Mutational analysis of an antibody Fv against a Dehalococcoides Xre family protein

The target, a putative Xre family DNA-binding protein from Dehalococcoides, had the sequence: MVRVELKREALEKNLIRQNCSKKELAYRIGVSRSYLSGVCSGRIEPSASMRQRFLEYFKCTFDDLFLIRDGEKCKTN

The starting antibody Fv had the sequence: VH: QVQLVQSGAEVKKTGSSVKVSCKASGYSINVLIIHWVRQAPGQALEWMGHFNGANDATKYNDKFKGRVTLTVDRSMSTAYMELSSLRSEDTAMYYCKTRFALPDYWGQGTMVTVSS VL: DIVMTQSPDSLAVSLGERATINCKSSQSLFSEDYELNLLTWYQQKPGQPPKLLIYWADKRQSGVPDRFSGSGSGTDFTLTISSLQAEDVAVYYCQNSNHNLITFGQGTKVEIK

This is the structural model for those sequences.
């Protein structure tokens, strides 16, 4: 199955350009620090609605901040 | 940029209900938290509640004791505030406001006048 | 609920003089999660919705003149207008900006003496 992940380095560059910390970003887009940390580490897969918050905040496209992985990890028979 | 455009002024009788609309443009309503705030003539601002566009969560000021219902029509990009069992003290200017990215966007206000 | 108390209720200041408005909260507005003081100041002129002046206690919104500044932390906050102008006649409100606990001060009316 496919999985959406945040491009951590892309997020960091955008935060630097805006002089914005992760803590401030969490406030601005209305999520907890714990949630943002989980998305950045890949522990939490952001929902479509949450991805939209990031994209509208940074005024960028899906491919600027996210990638789609083929997450097939099962052993095929 | 965000714009919040509210429905027009309403004159209502006590005991009836009013439903005020707030149409959002510039950002998807799915990323907004829409707050409702009222101000009686000559009085301070009073928070009524909010609707979180991302997850449909609501929170209400207990002062209103269930008389307020907040909803969203996503296809119309419009938030609604319905206040039931109107009393004369509900006469006020009603505002929607949102915060996202920057802390402040307000609608122009909707005057609701309640008379017997 | 967090109670926001402003002082004074009204203030008359000569043109070009300093106006100072205080806001006290019943609980600390410092968010340990965000590491921010979640206090907002608004200006409201008759017939208009409130206009944002200051957020996070001391950050001036874009387009707000330099004469407006915010300070304070925890439970005690101050809005200062360093040199009052005619267009600054308005009612000023502080607001608790917590996501779950939105409350406003009672307002401070500023007039020209």
């Amino acid at each position: 199955m496919v999985r959406v992940e945040l491009k951590r380095e892309a997020l960091e560059k955008n935060l630097i350009r805006q002089n914005c910390s992760k803590k401030e970003l969490a406030y601005r887009i209305g999520v907890s620090r714990s949630y943002l940390s989980g998305v950045c580490s890949g522990r939490i897969e952001p929902s479509a609605s949450m991805r939209q918050r990031f994209l509208e905040y940074f005024k960028c496209t899906f491919d600027d901040l996210f990638l789609i992985r083929d997450g097939e990890k099962c052993k095929t028979n | 940029q965000v714009q919040l455009v509210q429905s027009g002024a309403e004159v209502k009788k006590t005991g009836s209900s009013v439903k005020v609309s707030c149409k959002a443009s510039g950002y998807s309503i799915n990323v907004l938290i829409i707050h409702w705030v009222r101000q009686a003539p000559g009085q301070a601002l009073e928070w009524m509640g909010h609707f979180n566009g991302a997850n449909d969560a609501t929170k209400y000021n207990d002062k209103f004791k269930g008389r307020v219902t907040l909803t969203v029509d996503r296809s119309m990009s419009t938030a609604y505030m319905e206040l039931s069992s109107l009393r004369s003290e509900d006469t006020a200017m009603y505002y929607c406001k949102t915060r996202f990215a920057l802390p402040d966007y307000w609608g122009q206000g909707t005057m609701v006048t309640v008379s017997s | 609920d967090i109670v926001m108390t402003q002082s004074p209720d009204s203030l008359a200041v000569s043109l070009g003089e300093r106006a100072t408005i205080n806001c006290k909260s019943s609980q600390s507005l410092f968010s340990e999660d965000y590491e921010l003081n979640l206090l907002t100041w608004y200006q409201q002129k008759p017939g208009q919705p409130p206009k944002l002046l200051i957020y996070w206690a001391d950050k001036r919104q874009s387009g707000v003149p330099d004469r407006f500044s915010g300070s304070g932390s925890g439970t005690d906050f101050t809005l200062t207008i360093s040199s009052l102008q005619a267009e600054d006649v308005a009612v000023y409100y502080c607001q608790n900006s917590n996501h779950n606990l939105i409350t406003f001060g009672q307002g401070t009316k500023v007039e020209i003496k």

Binder residues carry the prefix H: (heavy chain) or L: (light chain) and are numbered sequentially along each chain; target residues have no prefix. The site comprised two helical stretches, K23 to I29 and S49 to Y57, and neighboring residues including G30 to R33. The light chain surrounded Y27 and reached K23 and R33, while the heavy chain mainly covered Q52, R53, E56 and Y57.

All structures and effects described here were computed, and none was confirmed by experiment. Each variant was compared with its parent sequence, the best design up to that point.

In H:S28F/L:Y34H, the replaced serine had hydrogen bonded to Q52 and E56, and the tyrosine had rested against A26 and Y27 while bonding to the V31 backbone. Computed binding went down. The histidine kept the tyrosine's contacts and added a bond to the Y27 backbone, but the phenylalanine found no stable partner and H:F100 lost contact with Y57. The heavy-chain losses were a plausible cause, although the smaller histidine ring may also have contributed.

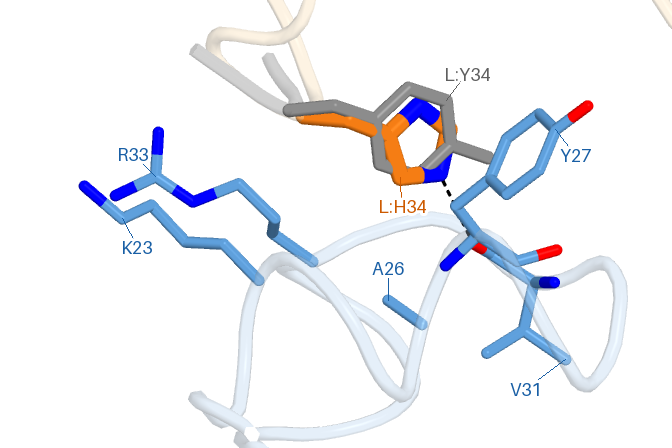
L:Y34H is shown with A26, Y27 and V31, with the old side chain gray, the new one orange and target residues blue. Only one of the repeated predictions is pictured each time, with dashes for its possible hydrogen bonds; the text goes by what most predictions agree on, which may be fewer bonds.

H:R99L/L:L36N changed two residues lying against Y27, of which the arginine also bonded to its backbone. The pair was computed to be strongly unfavorable. No reliable complex was predicted, so neither mutation could be singled out, but a polar asparagine may have been a poor cover for the Y27 ring.

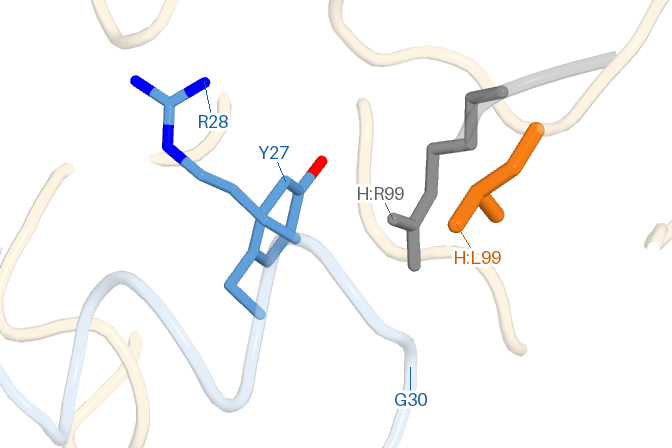
H:R99L is superimposed on the parent pose near Y27, R28 and G30.

H:R99W/L:Y34M replaced the same arginine together with the CDR-L1 tyrosine beside A26, Y27 and V31. Computed binding fell sharply, and the binding geometry was uncertain. Methionine lacks the tyrosine's ring and hydroxyl, and tryptophan may have been too bulky next to Y27.

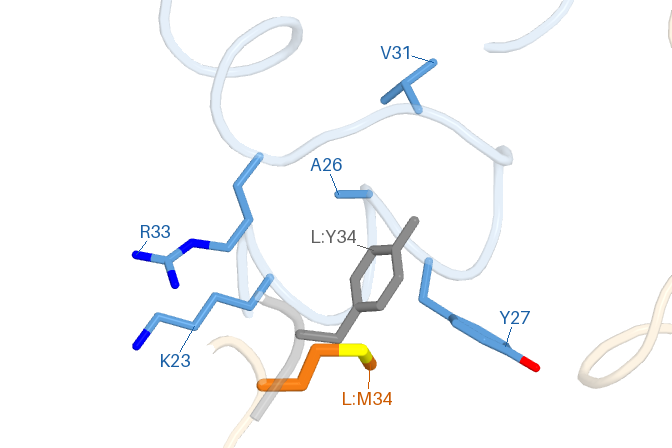
L:Y34M is overlaid on the parent pose beside A26, Y27 and V31.

H:N52D/H:L102F/L:I102V altered an asparagine hydrogen bonded to R53, a leucine that grazed R28 and an isoleucine with no persistent target contact. This variant was computed to be favorable and became the parent sequence. In CDR-H2, H:D52 formed a salt bridge with R53, and in CDR-H3, H:F102 packed against R28. The H:V31 backbone gained a bond to R53, while H:A101 lost its contacts with R28 and Y57. Arginine pairs well with both carboxylates and aromatic rings, so either heavy-chain mutation could have supplied the gain.

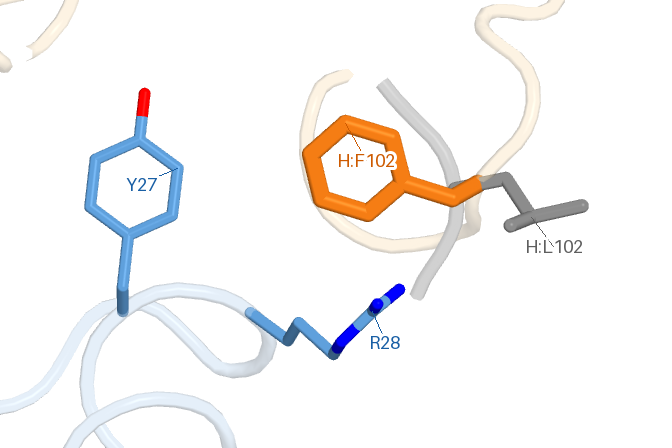
H:L102F is shown with Y27 and R28.

In H:A54K/L:Y34D, the alanine had sat at the fringe of S49, M50 and R53, and the tyrosine against A26 and Y27. A large drop in computed binding followed, with no dependable model of the complex. Lysine may have been repelled by R53, and aspartate probably could not replace the aromatic packing.

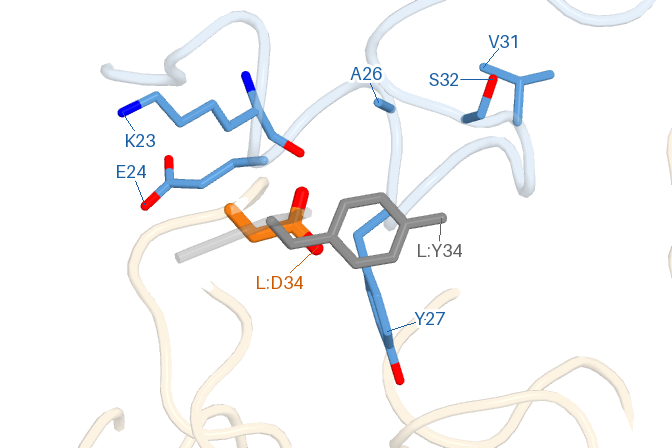
L:Y34D is placed on the parent pose near E24, A26, Y27 and V31.

H:S28R/L:E35M/L:Y55F changed a serine by then only loosely touching Q52, a glutamate salt bridged to K23 and R33, and a framework tyrosine at the edge of R28. The combination was computed to be highly unfavorable. Its contacts could not be assigned, but removing the negative charge between two basic residues was a likely cost.

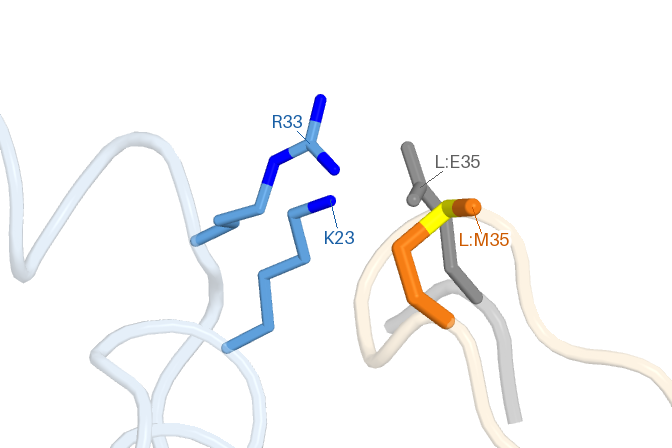
L:E35M is superimposed on the parent pose with K23 and R33.

H:A54E/H:F100M/L:Y55K replaced the phenylalanine nestled among I29, R53, E56 and Y57, along with peripheral residues near R53 and R28. Computed binding went down steeply, and the Fv could not be placed with confidence. Flexible methionine may have filled the phenylalanine's space poorly, and lysine would have brought a positive charge near R28.

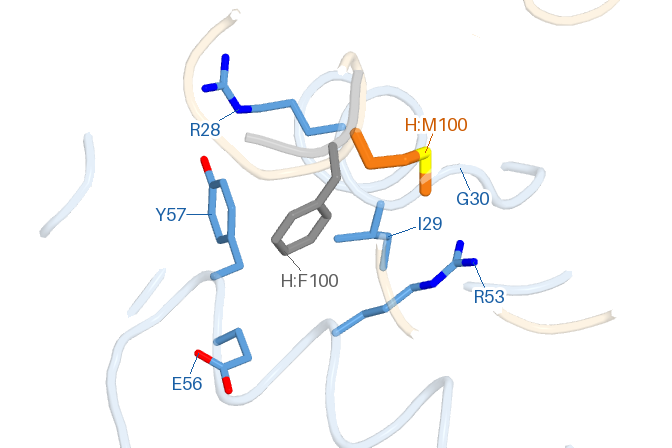
H:F100M is shown among I29, R53, E56 and Y57.

In H:F102M/L:D33R/L:Y34D, the phenylalanine had lain against R28, the aspartate had hydrogen bonded with R33, and the tyrosine had contacted A26, Y27 and V31. This set was computed to be very unfavorable and gave no trustworthy pose. The loss of both rings, or repulsion between the new arginine and R33, could have been responsible.

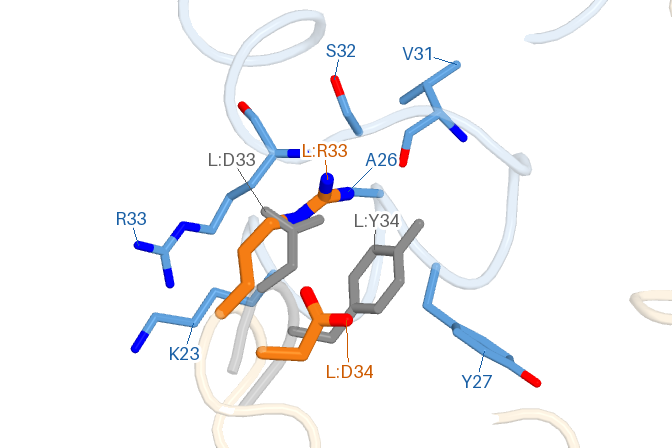
L:D33R and L:Y34D are overlaid on the parent pose near A26, Y27, V31 and R33.

H:D52Q/H:A54F/L:D33E exchanged the aspartate paired with R53, the alanine beside it and the aspartate bonded to R33. Computed binding decreased. H:F54 leaned on R53, and L:E33 kept the hydrogen bonds to R33 while packing against S32. However, H:Q52 made no lasting contact and H:V31 lost its backbone bond to R53, suggesting that the added packing did not compensate for the missing polar interactions.

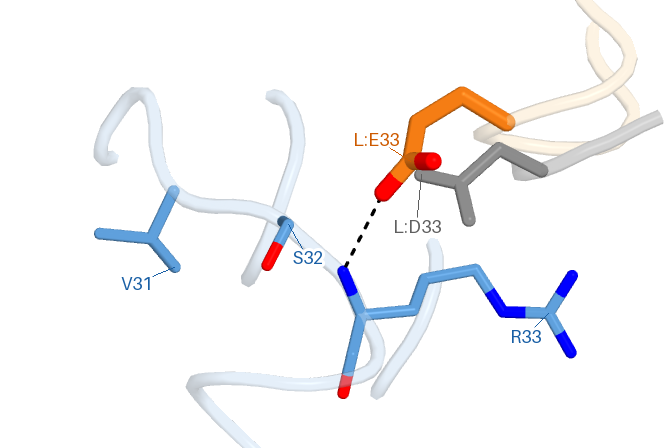
L:D33E is shown alongside V31, S32 and R33.

H:D52A/H:A54N/L:E35W involved the same two CDR-H2 positions at R53 and the glutamate bridging K23 and R33. The result was a steep fall in computed binding. No arrangement was predicted reliably, but the new side chains were all neutral and could not have preserved the salt bridges of either chain.

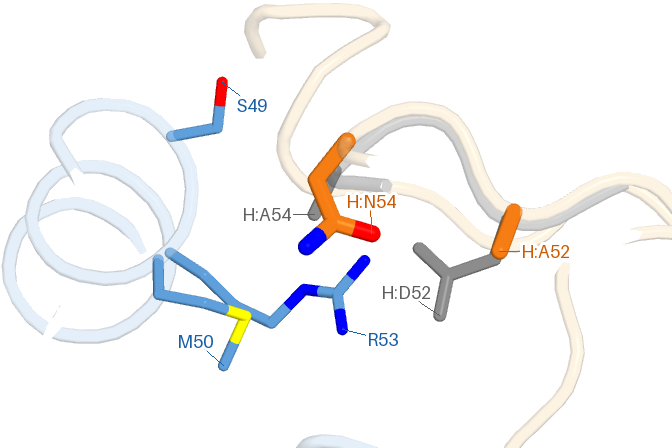
H:D52A and H:A54N are placed on the parent pose with S49, M50 and R53.

H:N30S/H:D52I replaced an asparagine in marginal contact with S49, Q52 and R53, and the aspartate paired with R53. The variant was computed to be unfavorable. Neither new residue engaged the target consistently. Because the asparagine had made so little contact, the lost salt bridge was the likelier cause.

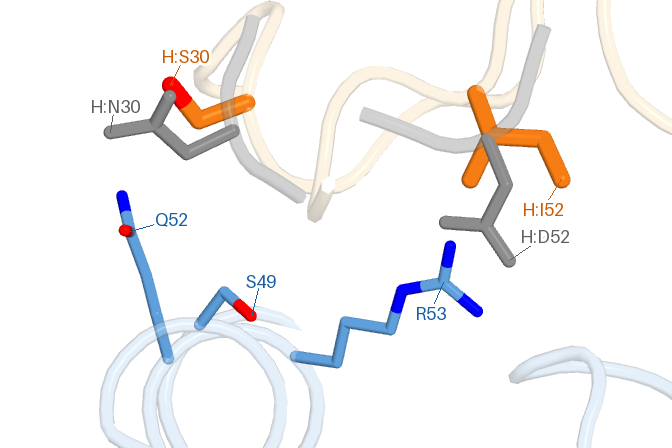
H:N30S and H:D52I are shown with S49, Q52 and R53.

In H:R99L/L:N37I, the arginine had only brushed Y27 and R28 in the current parent sequence, and the asparagine had no regular target contact. Computed binding went up, and both mutations were carried forward. H:L99 lightly touched Y27, R28 and G30, and L:I37 still had no steady partner, so the contacts did not explain the gain. Removing a positive charge near R28 may have helped. The earlier decline with H:R99L/H:N52 still present could therefore have reflected either the accompanying L:L36N or the different parent sequence.

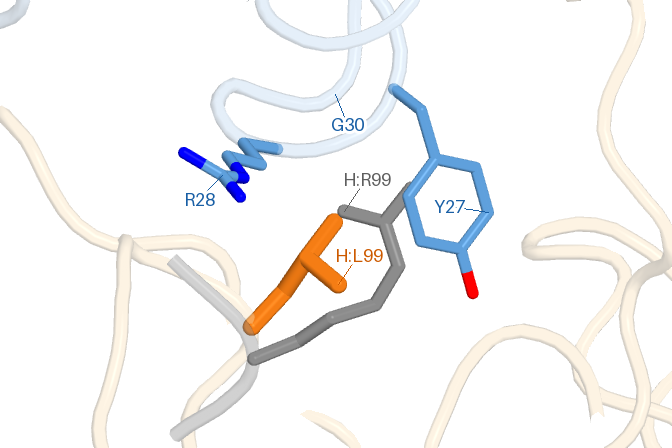
H:R99L is shown beside Y27, R28 and G30.

H:V31D/H:L99Y changed that leucine and a CDR-H1 valine that lay against Q52 and R53, bonding to the latter through its backbone. Computed binding dropped markedly. H:D31 bonded to S49 and still touched Q52 but no longer held R53, while H:Y99 made only glancing contacts. L:Y55 gained a bond to R28, and H:F100 lost Y57. The valine's nonpolar fit seemed to suit R53 better than another acid did, although bulk at H:99 may also have been costly.

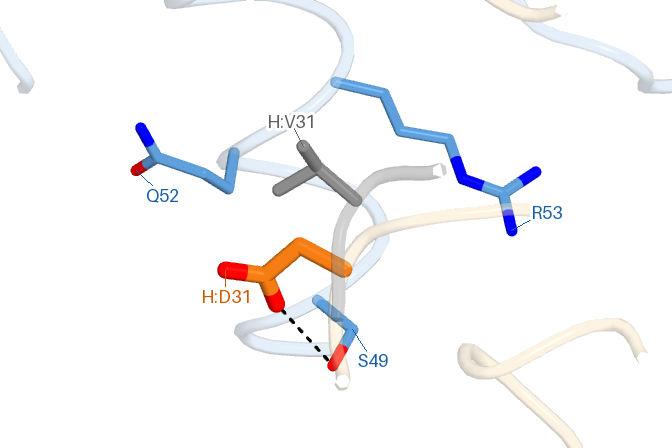
H:V31D is shown with S49, Q52 and R53.

L:E35I/L:L38F replaced the glutamate paired with K23 and R33 and a leucine resting on Y27. The pair was computed to be strongly unfavorable, leaving the pose unresolved. Isoleucine could not form salt bridges, and phenylalanine may have crowded Y27.

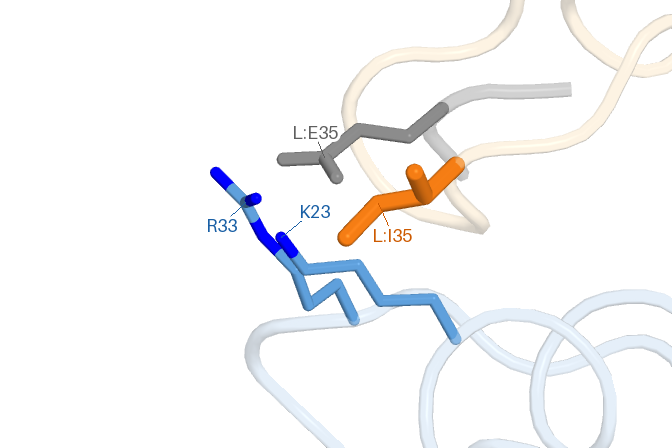
L:E35I is overlaid on the parent pose with K23 and R33.

H:L32A/H:G53P/L:E35Y altered two residues on the margin of R53 and the same bridging glutamate. Computed binding went down. L:Y35 still packed against K23 but lacked the salt bridges. H:L99 gained contact with I29, whereas H:Y27 lost E56 and H:F100 lost R53 and E56. Both the missing charge and a shift in the heavy-chain loops may have contributed.

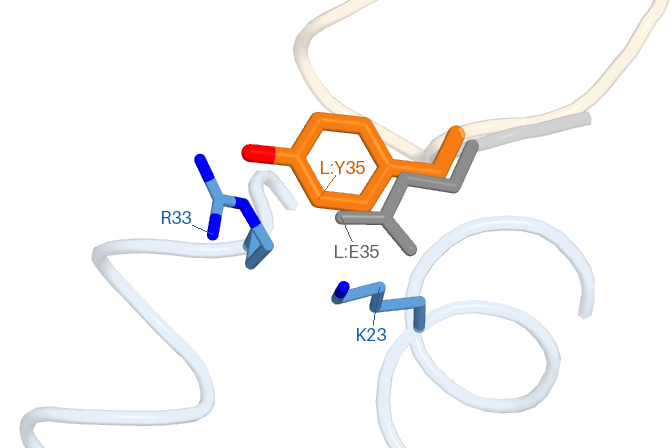
L:E35Y is shown next to K23 and R33.

The best design overall carried H:N52D/H:R99L/H:L102F/L:N37I/L:I102V. Its computed binding was far above that of the starting Fv, although its interface was predicted with only moderate confidence.

Its sequence was: VH: QVQLVQSGAEVKKTGSSVKVSCKASGYSINVLIIHWVRQAPGQALEWMGHFDGANDATKYNDKFKGRVTLTVDRSMSTAYMELSSLRSEDTAMYYCKTLFAFPDYWGQGTMVTVSS VL: DIVMTQSPDSLAVSLGERATINCKSSQSLFSEDYELILLTWYQQKPGQPPKLLIYWADKRQSGVPDRFSGSGSGTDFTLTISSLQAEDVAVYYCQNSNHNLVTFGQGTKVEIK

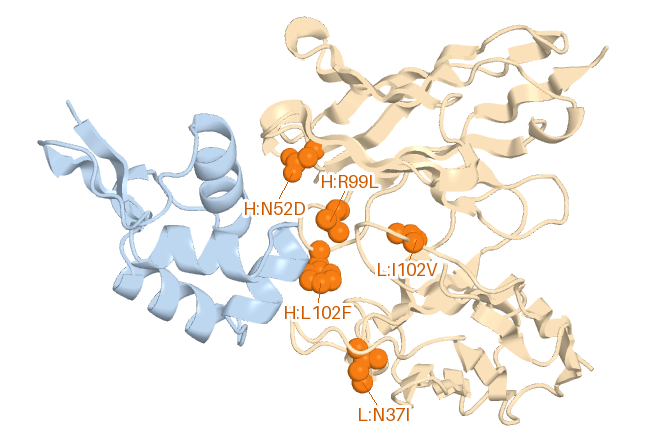
The final complex is shown with the target pale blue, the binder pale orange and side chains that differ from the start as orange spheres.

Taken together, the predictions favored a binder that met the target's basic residues with well-placed acids: H:D52 at R53, and L:E35 between K23 and R33, with L:D33 hydrogen bonding alongside. They also favored aromatic and nonpolar packing, with L:Y34, L:L36, L:L38 and L:W56 around Y27, H:F100 against R53, E56 and Y57, H:F102 on R28, and H:V31 against Q52 and R53. Leucine was accommodated at H:99, whereas variants with large aromatic residues there were disfavored. Since no mutation was tested alone, these assignments remained inferences. Within that limit, the predictions argued against neutralizing H:D52 or L:E35, adding positive charge near the target's arginines, removing the rings of L:Y34 or H:F100, and placing polar side chains at H:31 or L:36.